Ranking nanobody variants against a BrnT family toxin

A phenylalanine on a helix near the C terminus is the most distinctive residue of this site on the target, a bacterial BrnT family toxin. Beside it lie strands bearing aromatic and aliphatic side chains, bordered by loops with several acidic residues.

Target sequence: MRFEWDPAKATANERKHKVTFEAAQSVFYDEFAVQFFDDEHSEDEERFLLLGMSSDAKLLLVCHCERERGEVIRIISARKATTREAKFYRGS

Starting nanobody: QVQLVESGGALVQPGGSLRLSCAASGFAVRNYPMRWYRQAPGKEREWVAGIEGYTGRTSYEDSVKGRFTISRDDARNTVYLQMNSLKPEDTAVYYCAKFELSMDEDPEAYWGQGTQVTVSS

The predicted pose of the binder on its target:
Amino acid sequence: MRFEWDPAKATANERKHKVTFEAAQSVFYDEFAVQFFDDEHSEDEERFLLLGMSSDAKLLLVCHCERERGEVIRIISARKATTREAKFYRGS
Amino acid sequence: QVQLVESGGALVQPGGSLRLSCAASGFAVRNYPMRWYRQAPGKEREWVAGIEGYTGRTSYEDSVKGRFTISRDDARNTVYLQMNSLKPEDTAVYYCAKFELSMDEDPEAYWGQGTQVTVSS
Repeated sequence: MRFEWDPAKATANERKHKVTFEAAQSVFYDEFAVQFFDDEHSEDEERFLLLGMSSDAKLLLVCHCERERGEVIRIISARKATTREAKFYRGS
Repeated sequence: QVQLVESGGALVQPGGSLRLSCAASGFAVRNYPMRWYRQAPGKEREWVAGIEGYTGRTSYEDSVKGRFTISRDDARNTVYLQMNSLKPEDTAVYYCAKFELSMDEDPEAYWGQGTQVTVSS
């Protein structure tokens, strides 16, 4: 599984949300992460939201899509989950 | 228009089995986490089981592990809860739920009407 992103978007995301795309990448290794289809943004390519724990112990919501038949994950944006969103993590 | 319709609830004896169905319309069940909840009289609604969107990873509340199995039929757009070794404590209204998240909006939950399961001797 390989990861890619637009460096300019990563910089803007860190400025806006205080979350690096490196931290967002680590969420994909959380075995308890929960994936949602992003129906509102999946017109030209399927977009997903991943709710899960980063390696630095933050619960994040990560927007991503898949490339190369799922072999490449493209990270689009990421932020900390809200308290309401946290309730969907691990069936809580 | 999102709709969830639960069915299959019944009166059963302790030790019995029952399969609940949640027929969904207006969205594809494989694309979202789907969950079963239950609410007994005078109690708060509690999570029972979940199936992750896309991957189909399942999870269970401790008191039902080994007895209940959640599954999904993508072709029928239906989620199931197979309940075995039923106990009086499992008596409740069972609800199917679909959850949505968005980067820019509050999360949403859609619920069915519920189906009554009664386990009594």

All structures and binding outcomes here were computed, and none came from an assay. Numbering is sequential along each chain. Each trial was compared with the reference, meaning the best design so far, initially the starting nanobody.

1. The predicted consequence of M103L for complex formation was a loss. In CDR3, Met103 had rested against target Leu49, Leu61, Cys63 and Ser77, with a backbone hydrogen bond to Arg79. The variant could not be placed reliably, so a poor fit of branched leucine is only an inference.

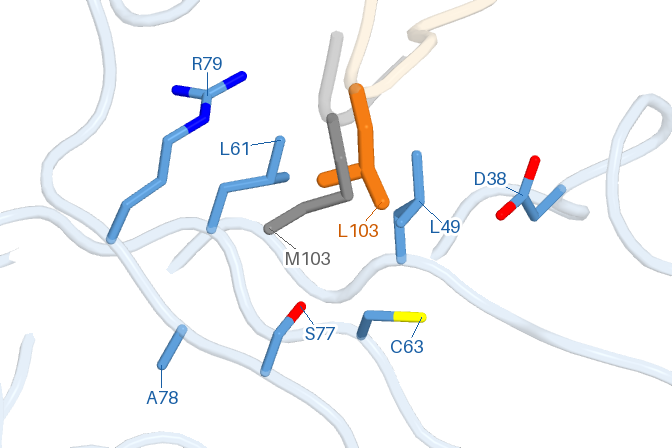
M103L near target Leu49, Leu61, Cys63 and Arg79, with the old side chain gray, the new one orange and target residues blue. Each close-up shows one of several predicted models, with close polar atoms joined by dashes; only those that persist from model to model count as bonds in the text.

2. The N31D and R35T variant's predicted affinity sank below the reference. In CDR1, Asn31 had paired backbones with target Phe37, and Arg35 had hydrogen-bonded to the backbone of target Phe88. Threonine may be too short for that bond, but no dependable pose emerged and neither edit was tested alone.

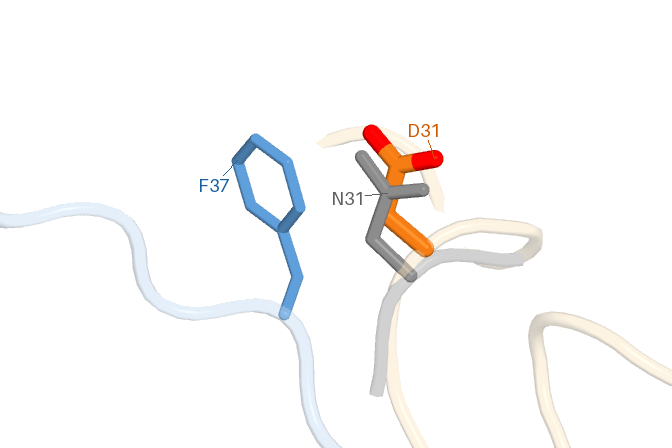
N31D beside target Phe37.

3. With P33V and E105H, modelled engagement intensified, and this variant became the reference. Binder Glu105 had sat near the like charge of target Glu40, whereas histidine hydrogen-bonded to it. Binder Val33 kept proline's contact with target Phe36, though not Val34 in this model, and binder Arg57 gained a bond to the backbone of target Ala33. Relieved repulsion is a plausible reason, but either edit could have contributed.

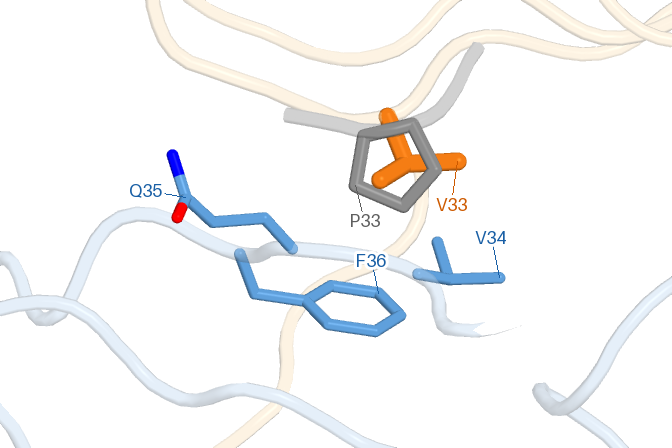
P33V beside target Val34, Gln35 and Phe36.

4. Adding S102G was expected to make binding weaker. Both residues only grazed the target around Leu49, and binder Arg57 lost its bond to the backbone of target Glu31. The local contacts explain little, although glycine may have loosened CDR3.

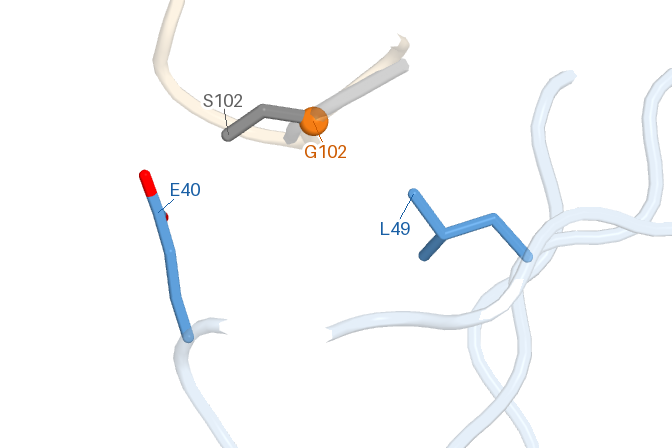
S102G near target Glu40 and Leu49.

5. Once the binder acquired F99M, the complex was predicted to be more stable, and the edit was carried forward. Methionine lay against target Phe88 as phenylalanine had, while binder Trp47, Ser59 and Tyr60 gained contacts with target Arg90. A flexible side chain perhaps let the framework settle closer to that loop.

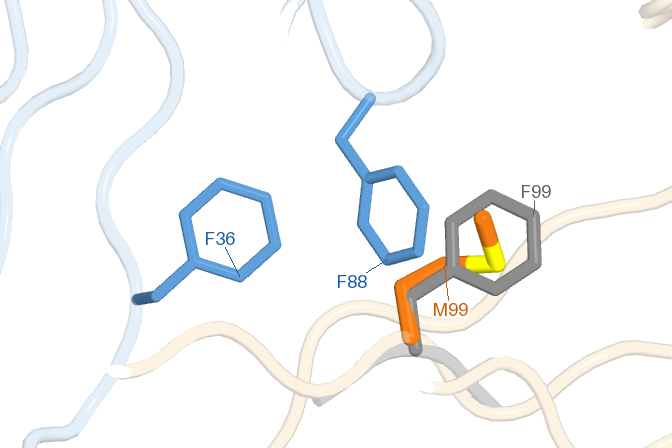
F99M near target Phe36 and Phe88.

6. D106N made essentially no difference to computed complex formation and was not kept. Asparagine gave up the salt bridge to target Arg84 but still leaned on that residue, suggesting that the charge pair added little.

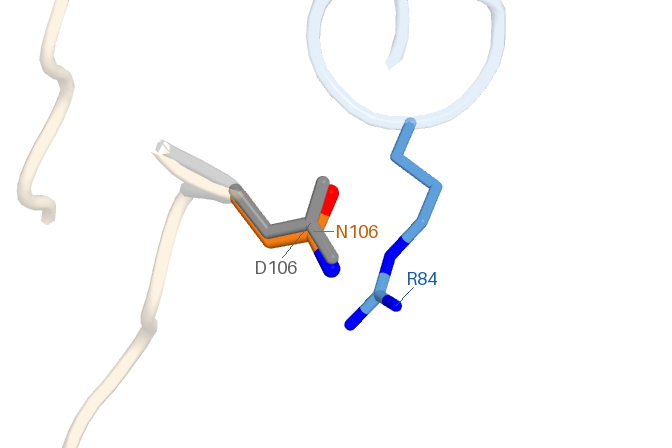
D106N beside target Arg84.

7. The L101F variant's predicted affinity fell far below the reference. Like leucine, the ring contacted target Phe36, Leu51, Leu61, Glu85 and Phe88, between the strands and the helix. Binder Tyr32 gained contact with target Phe37, while binder Tyr60 lost its bond to target Arg90. These shifts hardly explain so large a drop, but the rigid ring may have crowded the pocket.

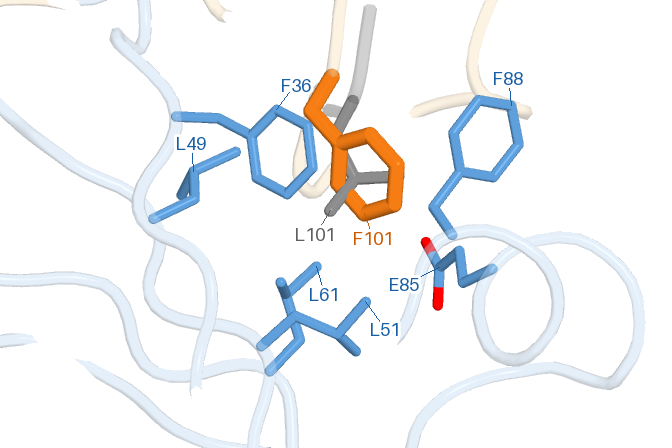
L101F among target Phe36, Leu51, Leu61, Glu85 and Phe88.

8. With R35W and Y54M, modelled engagement faded. Tryptophan traded arginine's hydrogen bond to the target Phe88 backbone for packing against Phe88 and Arg90, while methionine in CDR2 kept tyrosine's contact with target Phe48. Binder Ser59 and Tyr60 let go of target Arg90, and binder Leu101 of target Leu61. Losing arginine's bond may have mattered, but the edits cannot be separated.

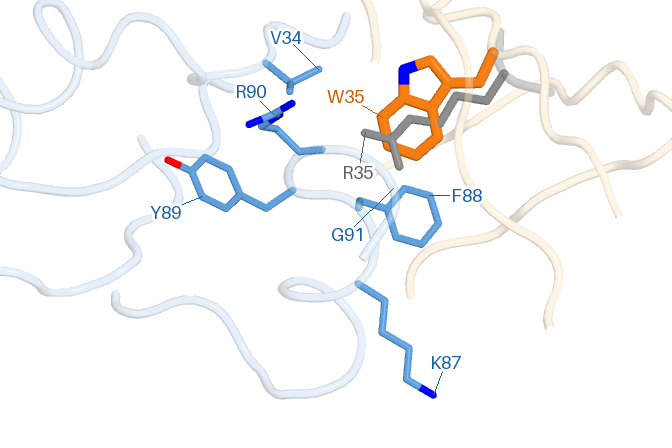
R35W near target Phe88, Tyr89 and Arg90.

9. Adding E108N left predicted binding about the same, so the reference stood. Either side chain at this CDR3 position only brushed target Phe88, leaving little to gain or lose.

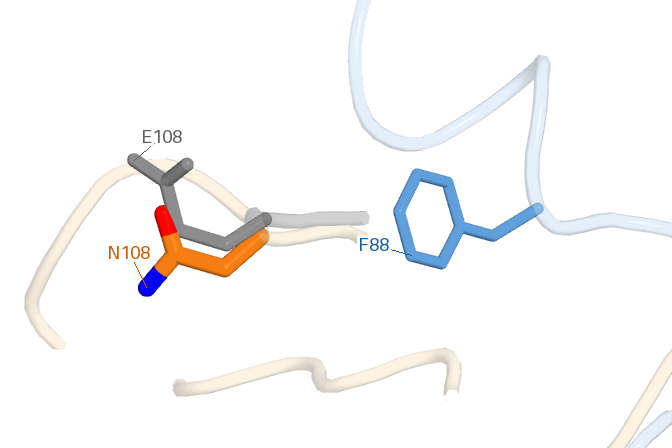
E108N near target Phe88.

10. With L101T, the computed complex was less stable. Threonine hydrogen-bonded to target Glu85 and still touched Phe36 and Leu61, but no longer packed against Leu51 or Phe88. The framework contacts with target Arg90 also disappeared. The new bond, even with added contacts from binder Ser102 and Met103, apparently could not repay the lost hydrophobic packing.

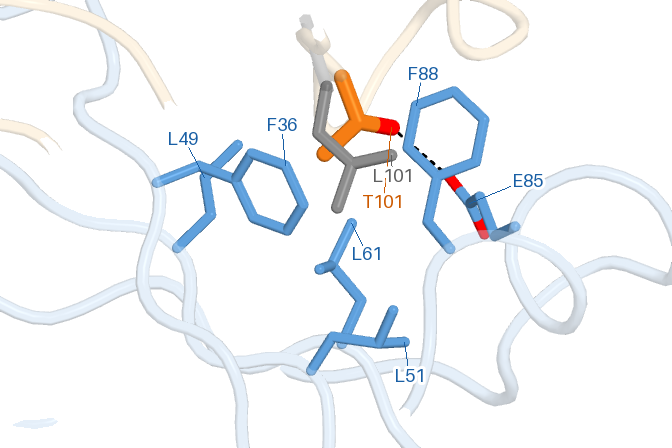
L101T among target Phe36, Leu51, Leu61, Glu85 and Phe88.

11. For V33I with R57L, the predicted result was a large loss in complex formation. In CDR2, Arg57 had bonded to the backbone of target Glu31 and Ala33, whereas leucine, whose side chain cannot donate hydrogen bonds, found no lasting contact. Isoleucine added target Gln35 to valine's contacts with Val34 and Phe36, while binder Trp47 and Tyr60 lost target Arg90. The missing arginine is a plausible cause, though isoleucine's bulk may share the blame.

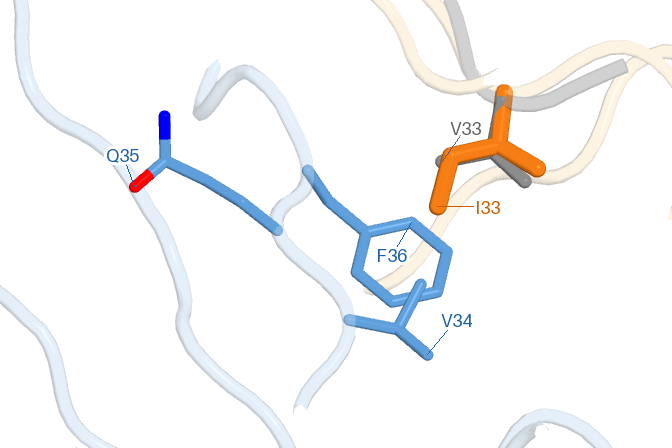
V33I beside target Val34, Gln35 and Phe36.

12. The T55G variant's predicted affinity stayed level with the reference, which was retained. Binder Thr55 had only skimmed target Gln35, and glycine made no persistent contact, so this side chain seemed dispensable.

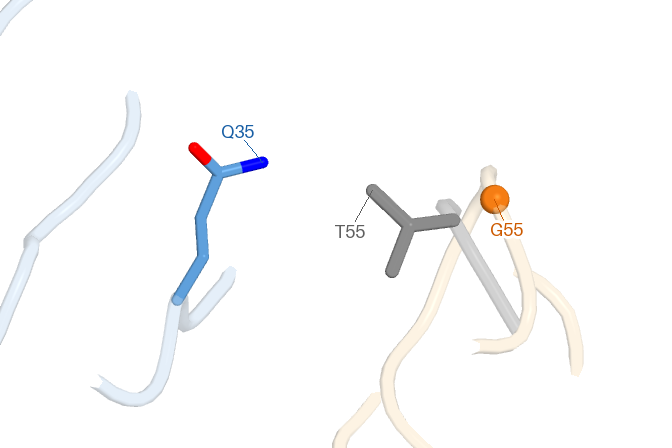
T55G near target Gln35.

13. With L101M, modelled engagement intensified, making this variant the reference. Methionine kept target Phe36, Leu61, Glu85 and Phe88 and reached Leu49 instead of Leu51, although binder Ser59 lost target Arg90. An unbranched, flexible chain probably fitted this hydrophobic pocket better than branched leucine, bulky phenylalanine or small, polar threonine.

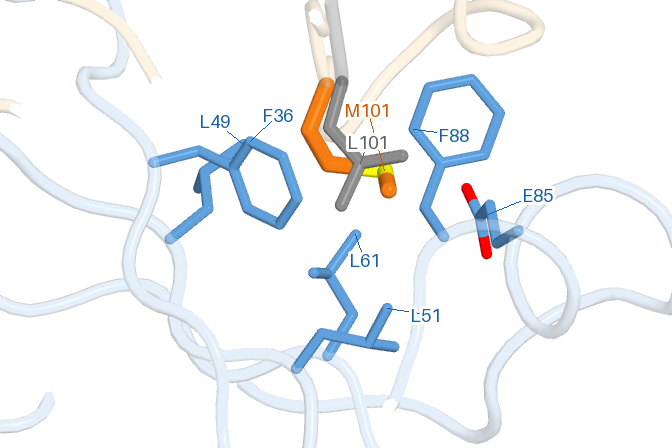
L101M among target Phe36, Leu49, Leu61, Glu85 and Phe88.

14. Adding N31L was expected to leave binding much as it was, and the edit was not kept. Leucine packed against target Phe37, which asparagine scarcely reached in the reference. That extra contact brought no evident benefit.

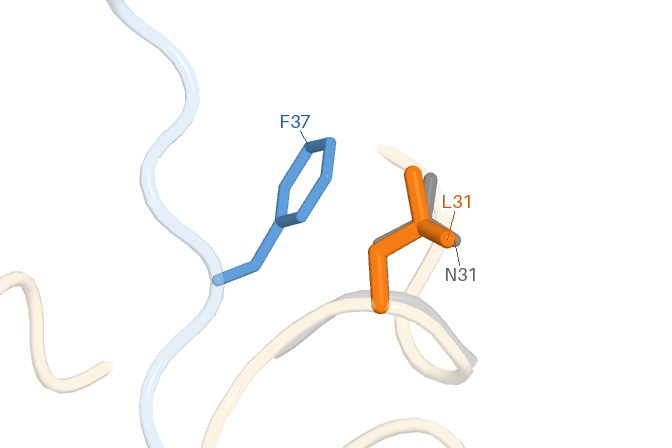
N31L beside target Phe37.

15. Once the binder acquired M99F and S102E, the predicted complex was far less stable. Binder Phe99 still met target Phe88, but reversed the favorable edit of trial 5. Glutamate replaced a lightly engaged serine with a negative charge near target Glu40, and binder His105 lost its bond to that residue. Both edits probably hurt, in unknown proportion.

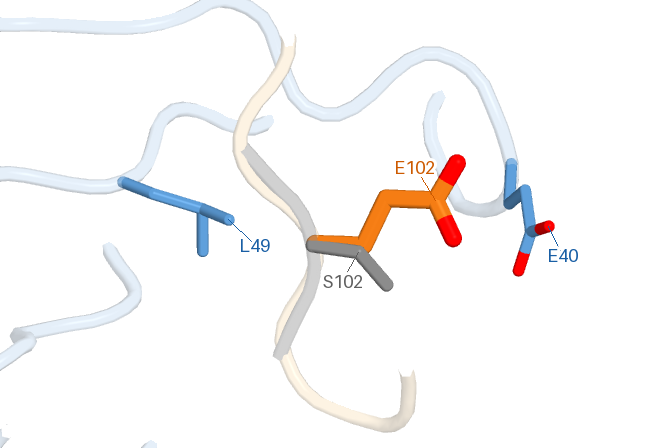
S102E near target Glu40 and Leu49.

16. E108R made no real difference to computed complex formation, so the reference stood. Arginine, like glutamate and asparagine before it, hardly reached target Phe88, suggesting that charge mattered little here.

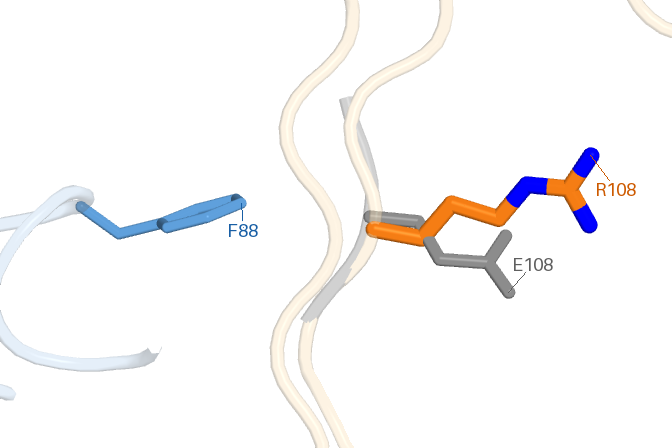
E108R near target Phe88.

The best design overall came from trial 13 and carried P33V, F99M, L101M and E105H. Its predicted binding was far better than the starting nanobody's, and its interface was modelled with confidence.

Final sequence: QVQLVESGGALVQPGGSLRLSCAASGFAVRNYVMRWYRQAPGKEREWVAGIEGYTGRTSYEDSVKGRFTISRDDARNTVYLQMNSLKPEDTAVYYCAKMEMSMDHDPEAYWGQGTQVTVSS

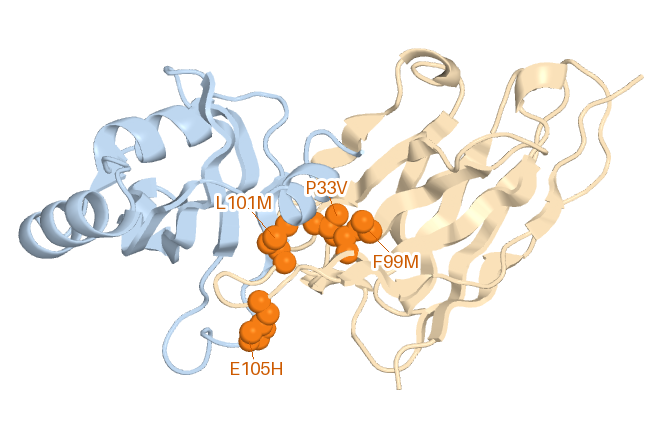
The final complex, with the target pale blue, the binder pale orange and side chains that differ from the start as orange spheres.

Against this target, the predictions favor flexible hydrophobic side chains in CDR3: Met99 on target Phe88, Met101 between the helix and the strands, and Met103 over target Leu49, Leu61 and Cys63. Binder Pro107 adds packing on the helix, and binder Val33 covers target Val34 and Phe36. Around this core, the favored designs have hydrogen-bond donors, with binder Arg35 and Arg57 reaching the target backbone and binder His105 facing target Glu40, although these three and Val33 were changed only in paired edits. Binder positions 31, 55, 106 and 108 tolerated the single edits tried. The predictions argue against phenylalanine or threonine at 101, leucine at 103 and glycine at 102 and, less certainly, against removing either arginine or adding negative charge near target Glu40.